Scientist: What surface does this minibinder cover on its target, the bacterial Tol-pal system-associated acyl-CoA thioesterase?

The target sequence is: MSLDPFEWPLRIYFEDTDAAGIVYHARYLHYMERARTEWLRAKGMDVQELARDKRIVFTVRSVCVDYLRPARLSDTVYASVVVRRVGGASIDLSQVIRRDHETLCDGTVRLACVDVDSMRPRGIPKVLASAIRHDTKK

The starting binder is: SLFFSFLKNFYVLVFTLIGKKKKPNKALVYAFESFKTLKEAKEFLEKAKKEYPEAKNATLFDIKKKIQYVLAGGKEYKTKSFEEVLEIIKKSN

Predicted complex (target, then binder):
Amino acid sequence: MSLDPFEWPLRIYFEDTDAAGIVYHARYLHYMERARTEWLRAKGMDVQELARDKRIVFTVRSVCVDYLRPARLSDTVYASVVVRRVGGASIDLSQVIRRDHETLCDGTVRLACVDVDSMRPRGIPKVLASAIRHDTKK
Amino acid sequence: SLFFSFLKNFYVLVFTLIGKKKKPNKALVYAFESFKTLKEAKEFLEKAKKEYPEAKNATLFDIKKKIQYVLAGGKEYKTKSFEEVLEIIKKSN
């Protein structure tokens, strides 16, 4: 078992920044979302296939973000995914955006498993829940 | 290079800035999304305000102009810098 969390590399581009080349706070959420999408894909659970075949989507129920240090134009950053808890219809994640050894942004994310047809909470399929719980072990 | 011109042009964030007296500002985020048009972004913002009436703040970022429209304390502000966004919100809270 690797001690390292799932991470996804991202390059900071001009469109991500203000006039001074500083990434503005909304973009960190999109980086975290991209990391979650790639995390699921790495587990064989493509978002479109989940919607098509399992009739579920994971939606962000809440997110709390601590903005510590700015990312800048041309930085390469890494967005992590760490599973903290798997509930019946929810997943709690920790996500960090880092540059080298420096934490830039720290997020706590709660996802809800939702039926695509009714848009109501629904239990996480067993196979998916097992795969996700595997990531909560050290 | 870009040749589709379907890039998103607006970001919306709906949140409440929370935190202690100390420097790191923490945002409790209720909704965020990006849009091709200003109309879509405004519609999303109005929907999110109704769904999350407890949210005290919002930003709408015009990517091409690099202008942020900040909703705080019931008023709208305009700025080009990230640091000014935080100062506007801190003054309004």
């Amino acid at each position: 078992m690797s001690l390292d969390p799932f991470e996804w590399p991202l390059r900071i581009y001009f469109e991500d920044t203000d006039a001074a080349g500083i990434v503005y706070h909304a973009r960190y959420l999109h980086y975290m979302e991209r990391a979650r999408t790639e995390w699921l894909r790495a587990k064989g659970m493509d978002v479109q296939e989940l919607a098509r075949d399992k009739r579920i989507v994971f939606t962000v129920r809440s997110v709390c973000v601590d903005y510590l240090r700015p990312a800048r134009l041309s930085d390469t950053v890494y967005a992590s995914v760490v599973v903290r808890r798997v509930g019946g219809a929810s997943i709690d994640l920790s996500q960090v955006i880092r540059r080298d050894h420096e934490t830039l942004c720290d997020g706590t994310v709660r996802l809800a498993c939702v039926d695509v047809d009714s848009m109501r909470p629904r239990g996480i399929p067993k196979v998916l829940a097992s795969a996700i719980r595997h990531d909560t072990k050290k | 290079s870009l040749f589709f011109s379907f890039l998103k042009n607006f970001y919306v964030l709906v949140f409440t800035l929370i935190g202690k007296k100390k420097k790191p500002n923490k945002a409790l985020v209720y909704a965020f999304e990006s849009f091709k048009t200003l109309k879509e972004a405004k519609e999303f913002l109005e929907k999110a305000k109704k769904e999350y009436p407890e949210a005290k703040n919002a930003t709408l970022f015009d990517i091409k102009k690099k202008i942020q429209y900040v909703l705080a304390g019931g008023k709208e502000y305009k700025t080009k810098s990230f640091e000014e966004v935080l100062e506007i919100i801190k003054k309004s809270n």

Colleague: It covers the exposed edge of a target strand, around V63 to Y67, and a neighbouring patch of helices and loops from F14 to H30. The structures and outcomes here are all computed predictions, and experiments might show something different.

Scientist: The first trial is K66Y. What does that lysine do?

Colleague: Binder K66, on the fourth strand, hydrogen-bonds to the backbone of target F14 and T17 and rests against F14 and D18. Tyrosine brings a large predicted loss. The binder can no longer be placed reliably, perhaps because a rigid ring cannot follow the path of a flexible lysine.

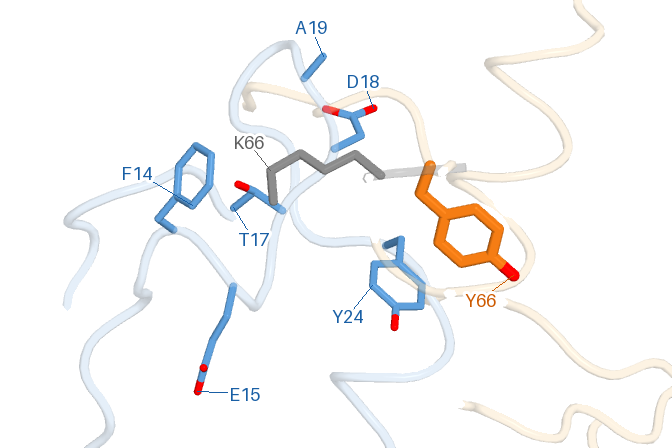
K66Y is shown near target F14, T17 and D18, with the old side chain gray, the new one orange and target residues blue. Dashes in these pictures mark polar contacts in a single prediction; the discussion ignores those that don't recur across predictions.

Scientist: What about F61E together with F82L?

Colleague: Binder F61, on the third strand, touches target Y24. Binder F82, on the second helix, touches target Y24 and H25, and its backbone hydrogen-bonds to D18. The pair scores far below the starting design, with no dependable binding arrangement. Stripping aromatic cover from Y24 may be the cause, but this trial cannot separate the substitutions.

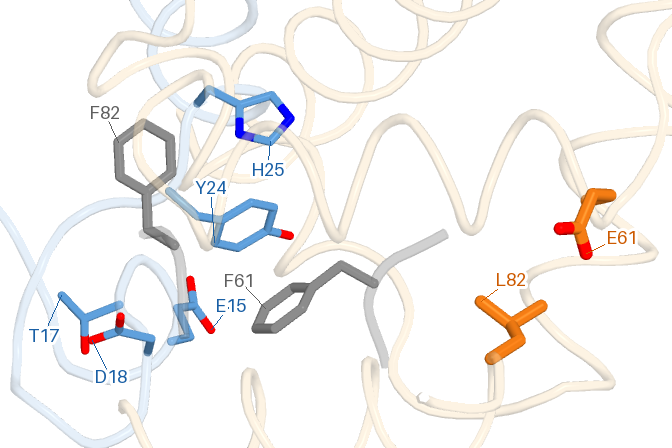
F61E and F82L are shown with target D18, Y24 and H25.

Scientist: And K66M, replacing the lysine that bonds to the target backbone?

Colleague: It scores about level with the starting design, which stays in place. Methionine lies against target F14, D18 and A19, and binder K23 now reaches target D66. The lysine's hydrogen bonds are gone, so packing by a long, unbranched chain apparently can make up for them.

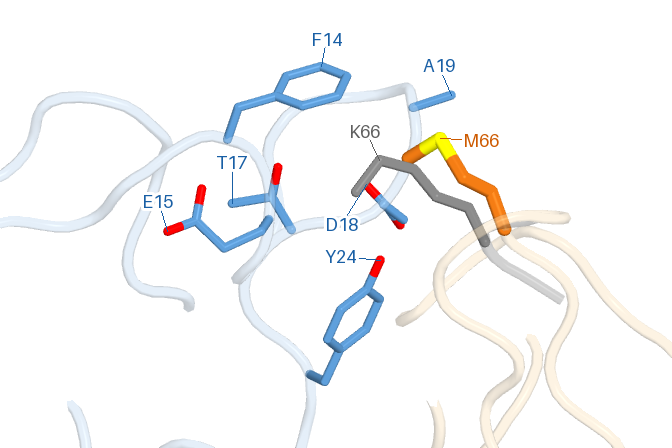
K66M appears beside target F14, D18 and A19.

Scientist: How does V29L fare on the binder's second strand?

Colleague: That valine pairs backbone to backbone with target V63 and touches target L29 and V63. Leucine is predicted to weaken binding relative to the start. Its contacts are uncertain, though branching farther from the backbone may fit poorly here, and leucine generally favors strands less than valine does.

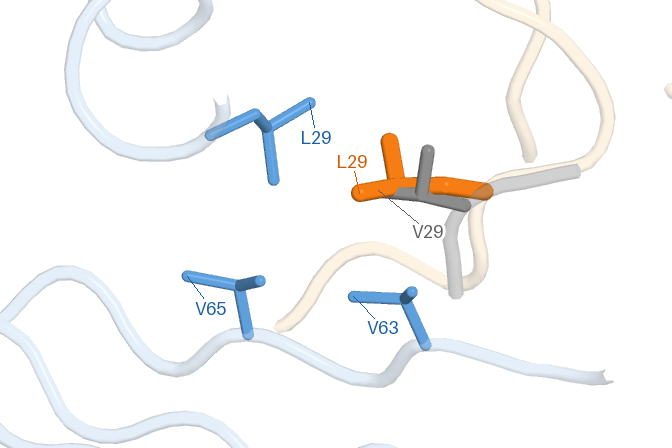
Binder V29L is drawn with target L29, V63 and V65.

Scientist: What happens with Q68W?

Colleague: Binder Q68, on the fourth strand, leans on target Y24. The predicted effect is strongly negative against the start. No clear bound position emerges, so I can only infer that tryptophan is too bulky for the space beside Y24.

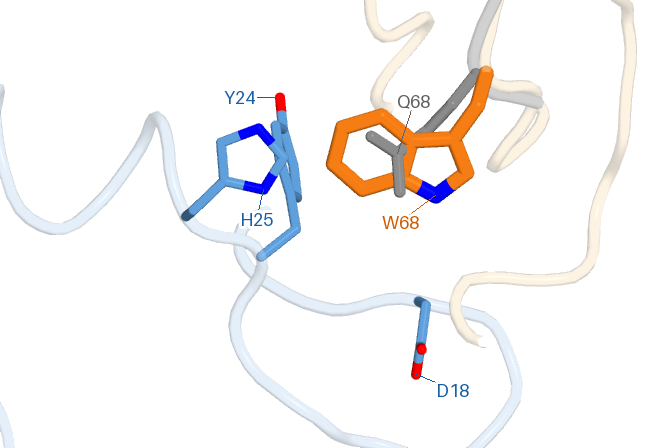
Q68W is shown near target D18, Y24 and H25.

Scientist: And A27F, on the binder's second strand?

Colleague: The alanine contributes only backbone hydrogen bonding with target V65. Phenylalanine is predicted to strengthen binding, making this the best design so far. It keeps that pairing and adds packing against target H25 and Y67, although binder N25 loses its backbone bond to Y67. The ring probably fills space between the target's helix and strand.

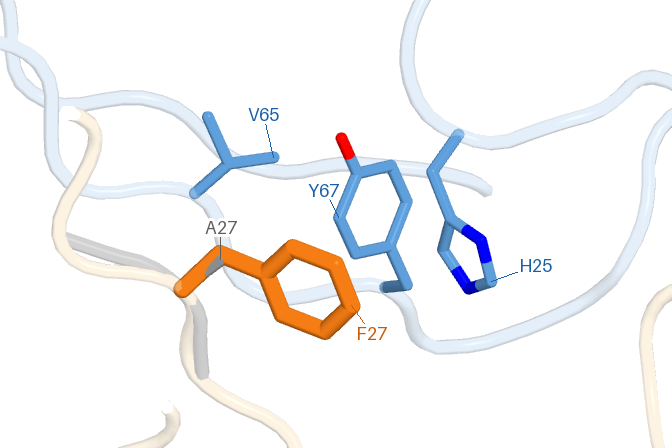
A27F appears with target H25, V65 and Y67.

Scientist: With A27F carried forward, what does K80W do?

Colleague: Binder K80 sits in a loop and only grazes target D18 and A19. The variant scores far below the best design so far, and its placement is unresolved. Such faint contacts do not explain so large a loss.

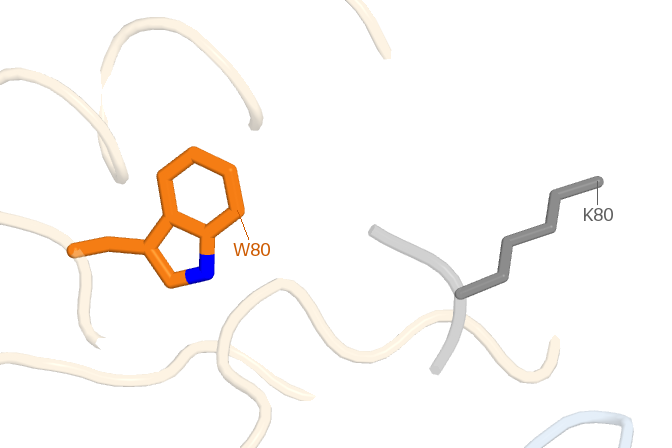
K80W is shown with no target residue close enough to draw.

Scientist: What about F32E?

Colleague: In the starting design, binder F32 on the second strand lies against target L29 and H30. Glutamate is predicted to destabilize the complex greatly. There is no trustworthy picture of its contacts, but putting a charge against a leucine probably costs both hydrophobic packing and contact with water.

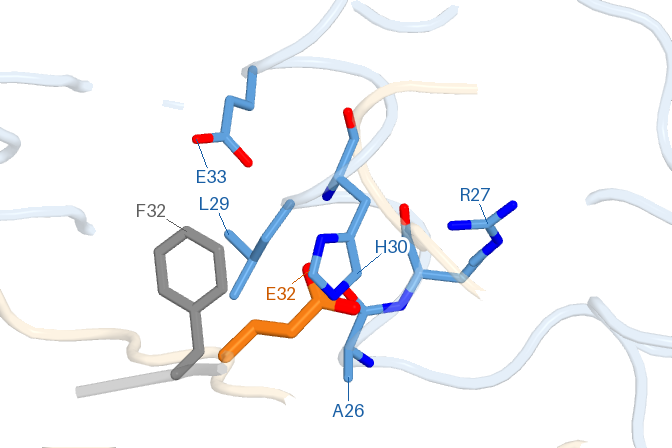
F32E is drawn near target L29, H30 and E33.

Scientist: And F61D alone, at the ring that touches target Y24?

Colleague: That gives a large predicted loss, with no settled position for the binder. This time position 61 is isolated, and both acidic replacements fit the idea that Y24 needs a nonpolar partner there.

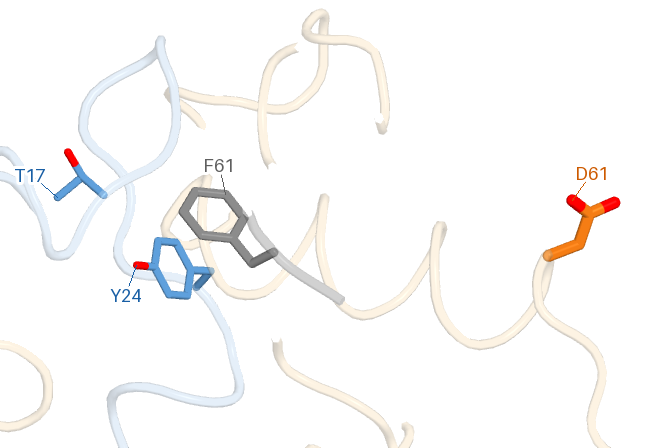
F61D appears beside target T17 and Y24.

Scientist: How does F82Q compare?

Colleague: In the best design so far, binder F82 contacts target I22, V23, Y24 and H25, with its backbone bonded to D18. Glutamine scores above it and is carried forward. It retains those contacts, packs against D18 and hydrogen-bonds to H25. Binder L86 also meets H25, while binder Y11 trades target Y24 for A26. A slimmer side chain that both packs and hydrogen-bonds seems to suit this partly polar site.

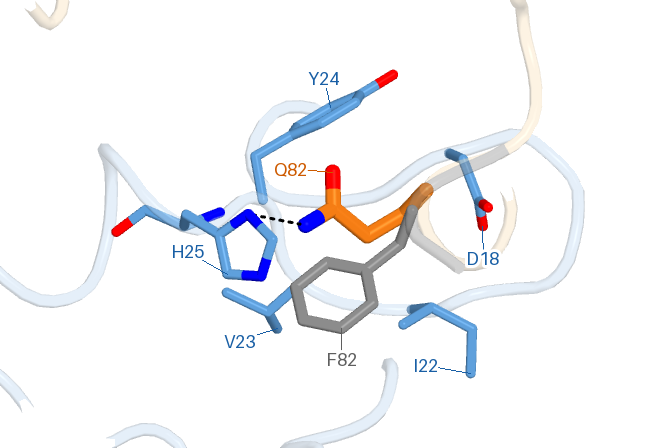
F82Q is shown among target D18, I22, V23, Y24 and H25.

Scientist: What comes of K26W?

Colleague: Binder K26, on the second strand, lies across target C64 and D66. Predicted binding is essentially unchanged, so lysine stays. Tryptophan keeps those neighbours and adds target V65, and binder K23 touches target D66. The position may be open enough to accept a large ring without rewarding it.

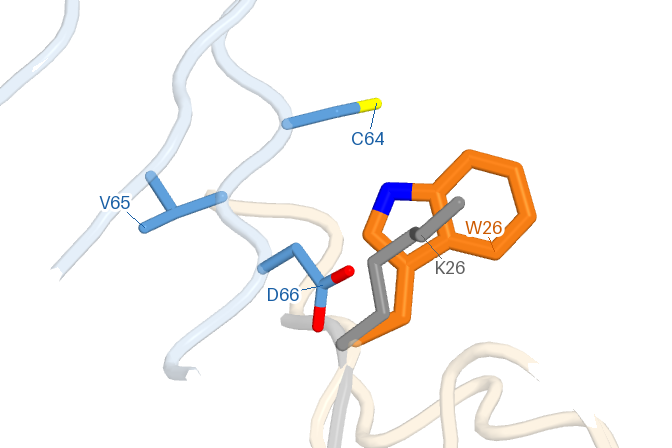
K26W is drawn with target C64, V65 and D66.

Scientist: And K23R combined with I63F?

Colleague: Both are in binder loops. K23 has no consistent target contact, and I63 just brushes target E15. The predicted effect is positive, and both join the best design so far. Arginine forms salt bridges with target D66 and D106 and rests on D66 and L68. Phenylalanine settles against target Y24, R27 and H30. Charge pairing and aromatic packing could each help, but neither substitution can take the credit alone.

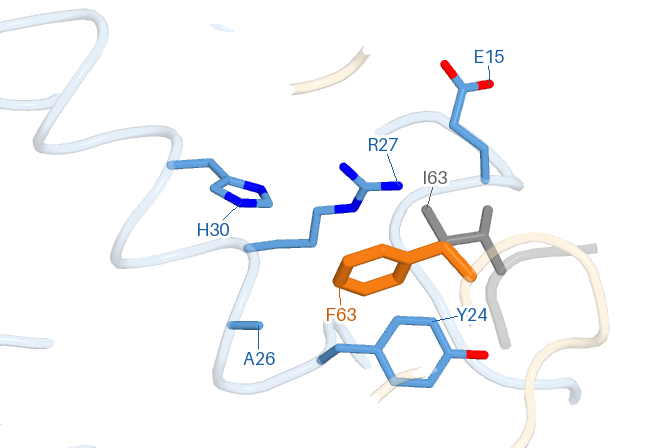
I63F appears with target E15, Y24, R27 and H30.

Scientist: On that background, what about K66Y with Q82L?

Colleague: Binder K66 still bonds to the backbone of target F14 and T17, while binder Q82 contacts target I22 and Y24 and bonds to H25. The pair is predicted to weaken binding sharply, leaving the bound geometry uncertain. K66Y carries a large loss by itself in the first trial and might suffice here, so leucine's share is unknown.

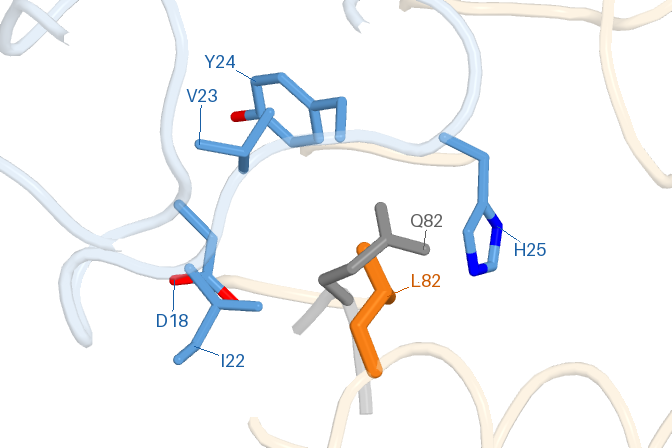
Q82L is shown near target I22, Y24 and H25.

Scientist: What does K66L do at that same spot beside target F14 and T17?

Colleague: It scores far below the best design so far and yields no reliable complex. Missing hydrogen bonds are unlikely to be the whole reason, since methionine lacks them too and is tolerated, albeit in the starting design. Leucine's shorter, branched shape is a more plausible problem.

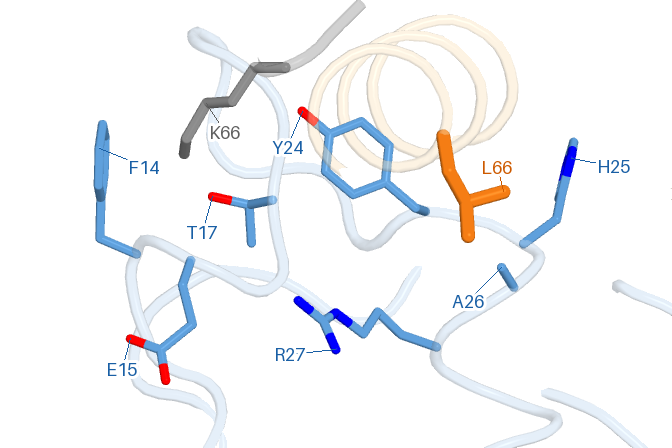
K66L is drawn beside target F14, T17 and Y24.

Scientist: How about K26L with Q82F?

Colleague: These replace the binder lysine over target C64 and D66 and the glutamine bonded to target H25. The result is a predicted loss. Leucine keeps the lysine's contacts, whereas phenylalanine touches target I22 and H25 without the side-chain hydrogen bond or the Y24 contact. Binder L86 leaves H25 as binder F61 reaches it, and binder R23 loses target L68 and D106. The earlier comparison at position 82 suggests the reversion is responsible, though K26L is not isolated.

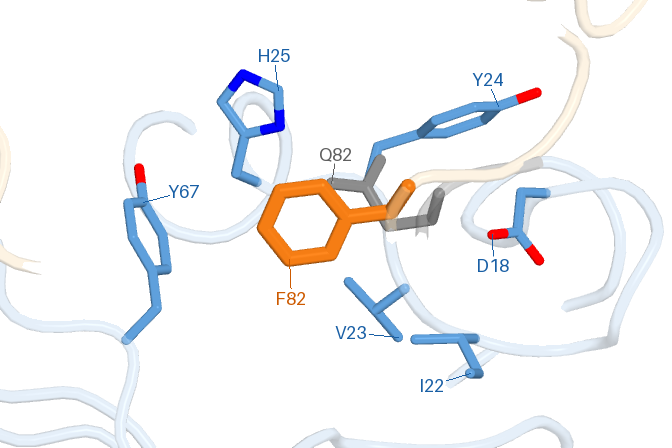
Q82F appears among target D18, I22, Y24 and H25.

Scientist: And L28V?

Colleague: Binder L28, on the second strand, makes only glancing contact with target V63. The predicted effect is neutral, and leucine is retained. Valine merely skims target V63 and C64, so this side chain probably contributes little to the interface.

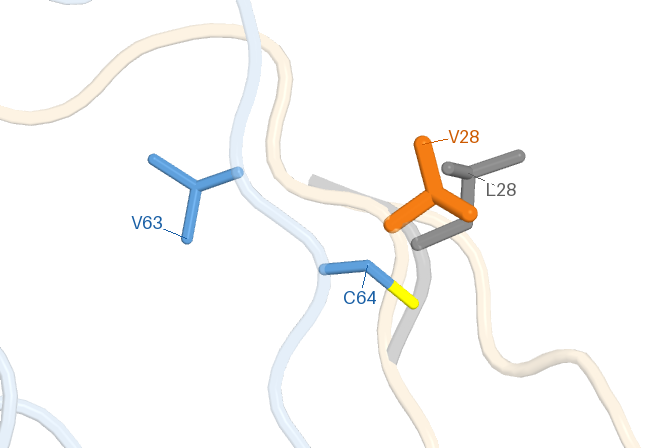
L28V is shown with target V63 and C64.

Scientist: What about V29Y next door, where the binder pairs with target V63?

Colleague: It scores about the same as the best design so far, so valine stays. Tyrosine preserves the pairing, contacts target L29, V63, V65 and Y67, and hydrogen-bonds to Y67. Binder L13 also gains target A26. However, binder N25 loses a hydrogen bond to the Y67 backbone, and binder Q82 loses its bond to target H25, so the changes may cancel. Size alone seems not to explain the earlier result with leucine.

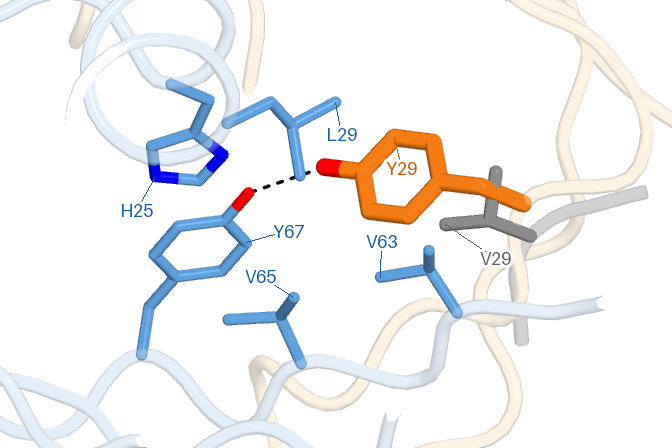
Binder V29Y is drawn with target L29, V63, V65 and Y67.

Scientist: How does S5H with K66S turn out?

Colleague: Binder S5 is a loop residue without lasting target contact, and K66 reaches the backbone of target F14 and T17. Together the substitutions are predicted to destabilize the complex severely. Histidine also makes no steady contact, while serine hydrogen-bonds with target E15, Y24 and R27. The binder shifts, picking up contacts with target R27, E33 and C64, but its R23 loses the salt bridge to target D106. Serine may be too short to hold the original arrangement, though the histidine cannot be ruled out.

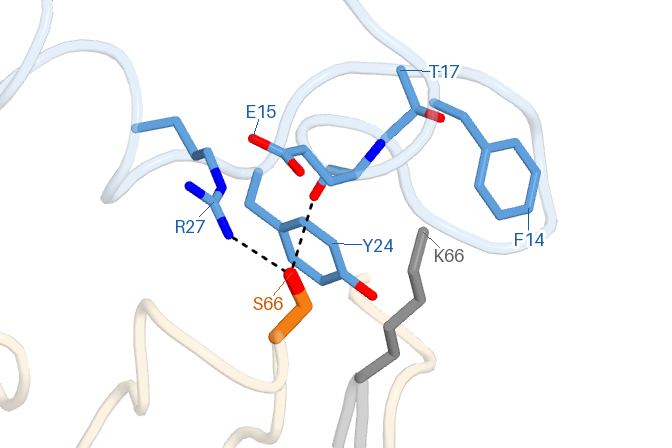
K66S appears near target E15, Y24 and R27.

Scientist: And Q82Y, replacing the glutamine beside target I22, Y24 and H25?

Colleague: The predicted effect is strongly negative. Tyrosine keeps that packing and the backbone bond to target D18, and extends to target P70, but it lacks the hydrogen bond to H25. Elsewhere the binder gains contacts with target E15, H30 and E33, while its R23 leaves target L68. A bulky ring may suit this site less than an amide, although the contacts do not account for the size of the loss.

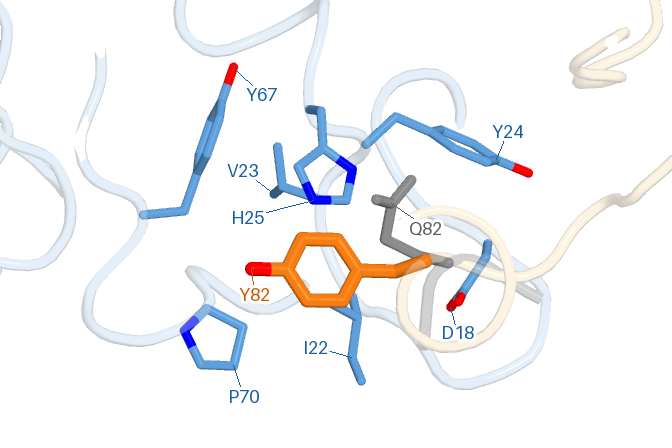
Q82Y is shown with target I22, Y24, H25 and P70.

Scientist: Which design ranks highest overall?

Colleague: The one carrying K23R, A27F, I63F and F82Q. It scores far above the start, and its interface is predicted with confidence.

Its sequence is: SLFFSFLKNFYVLVFTLIGKKKRPNKFLVYAFESFKTLKEAKEFLEKAKKEYPEAKNATLFDFKKKIQYVLAGGKEYKTKSQEEVLEIIKKSN

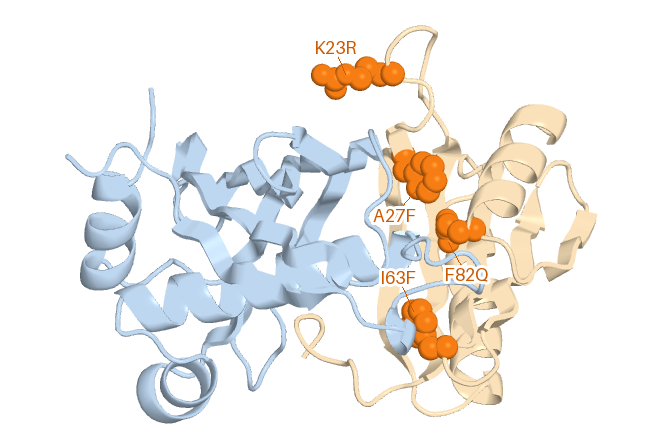
The whole final complex has the target in pale blue and the binder in pale orange, with side chains that differ from the start as orange spheres.

Scientist: So what does this target want from a binder?

Colleague: The predictions favor backbone pairing with the target's strand edge, through binder N25, F27 and V29, with the ring at 27 reaching target H25 and Y67. They favor keeping phenylalanine at binder 32 and 61, and glutamine at 68 beside target Y24. Binder 66 does best with a long, unbranched chain, and 82 with a glutamine that can hydrogen-bond to target H25. Arginine at binder 23, facing target D66 and D106, and phenylalanine at 63, against target Y24, R27 and H30, are supported as a pair. Binder 26 and 28 look more permissive.

On the binder, the predictions argue against acids at 32 or 61, tryptophan at 68 or 80, leucine at 29, tyrosine or leucine at 66, and aromatic rings at 82, especially tyrosine. Added contacts alone do not ensure a predicted gain, so each substitution is best judged along with what it disturbs elsewhere.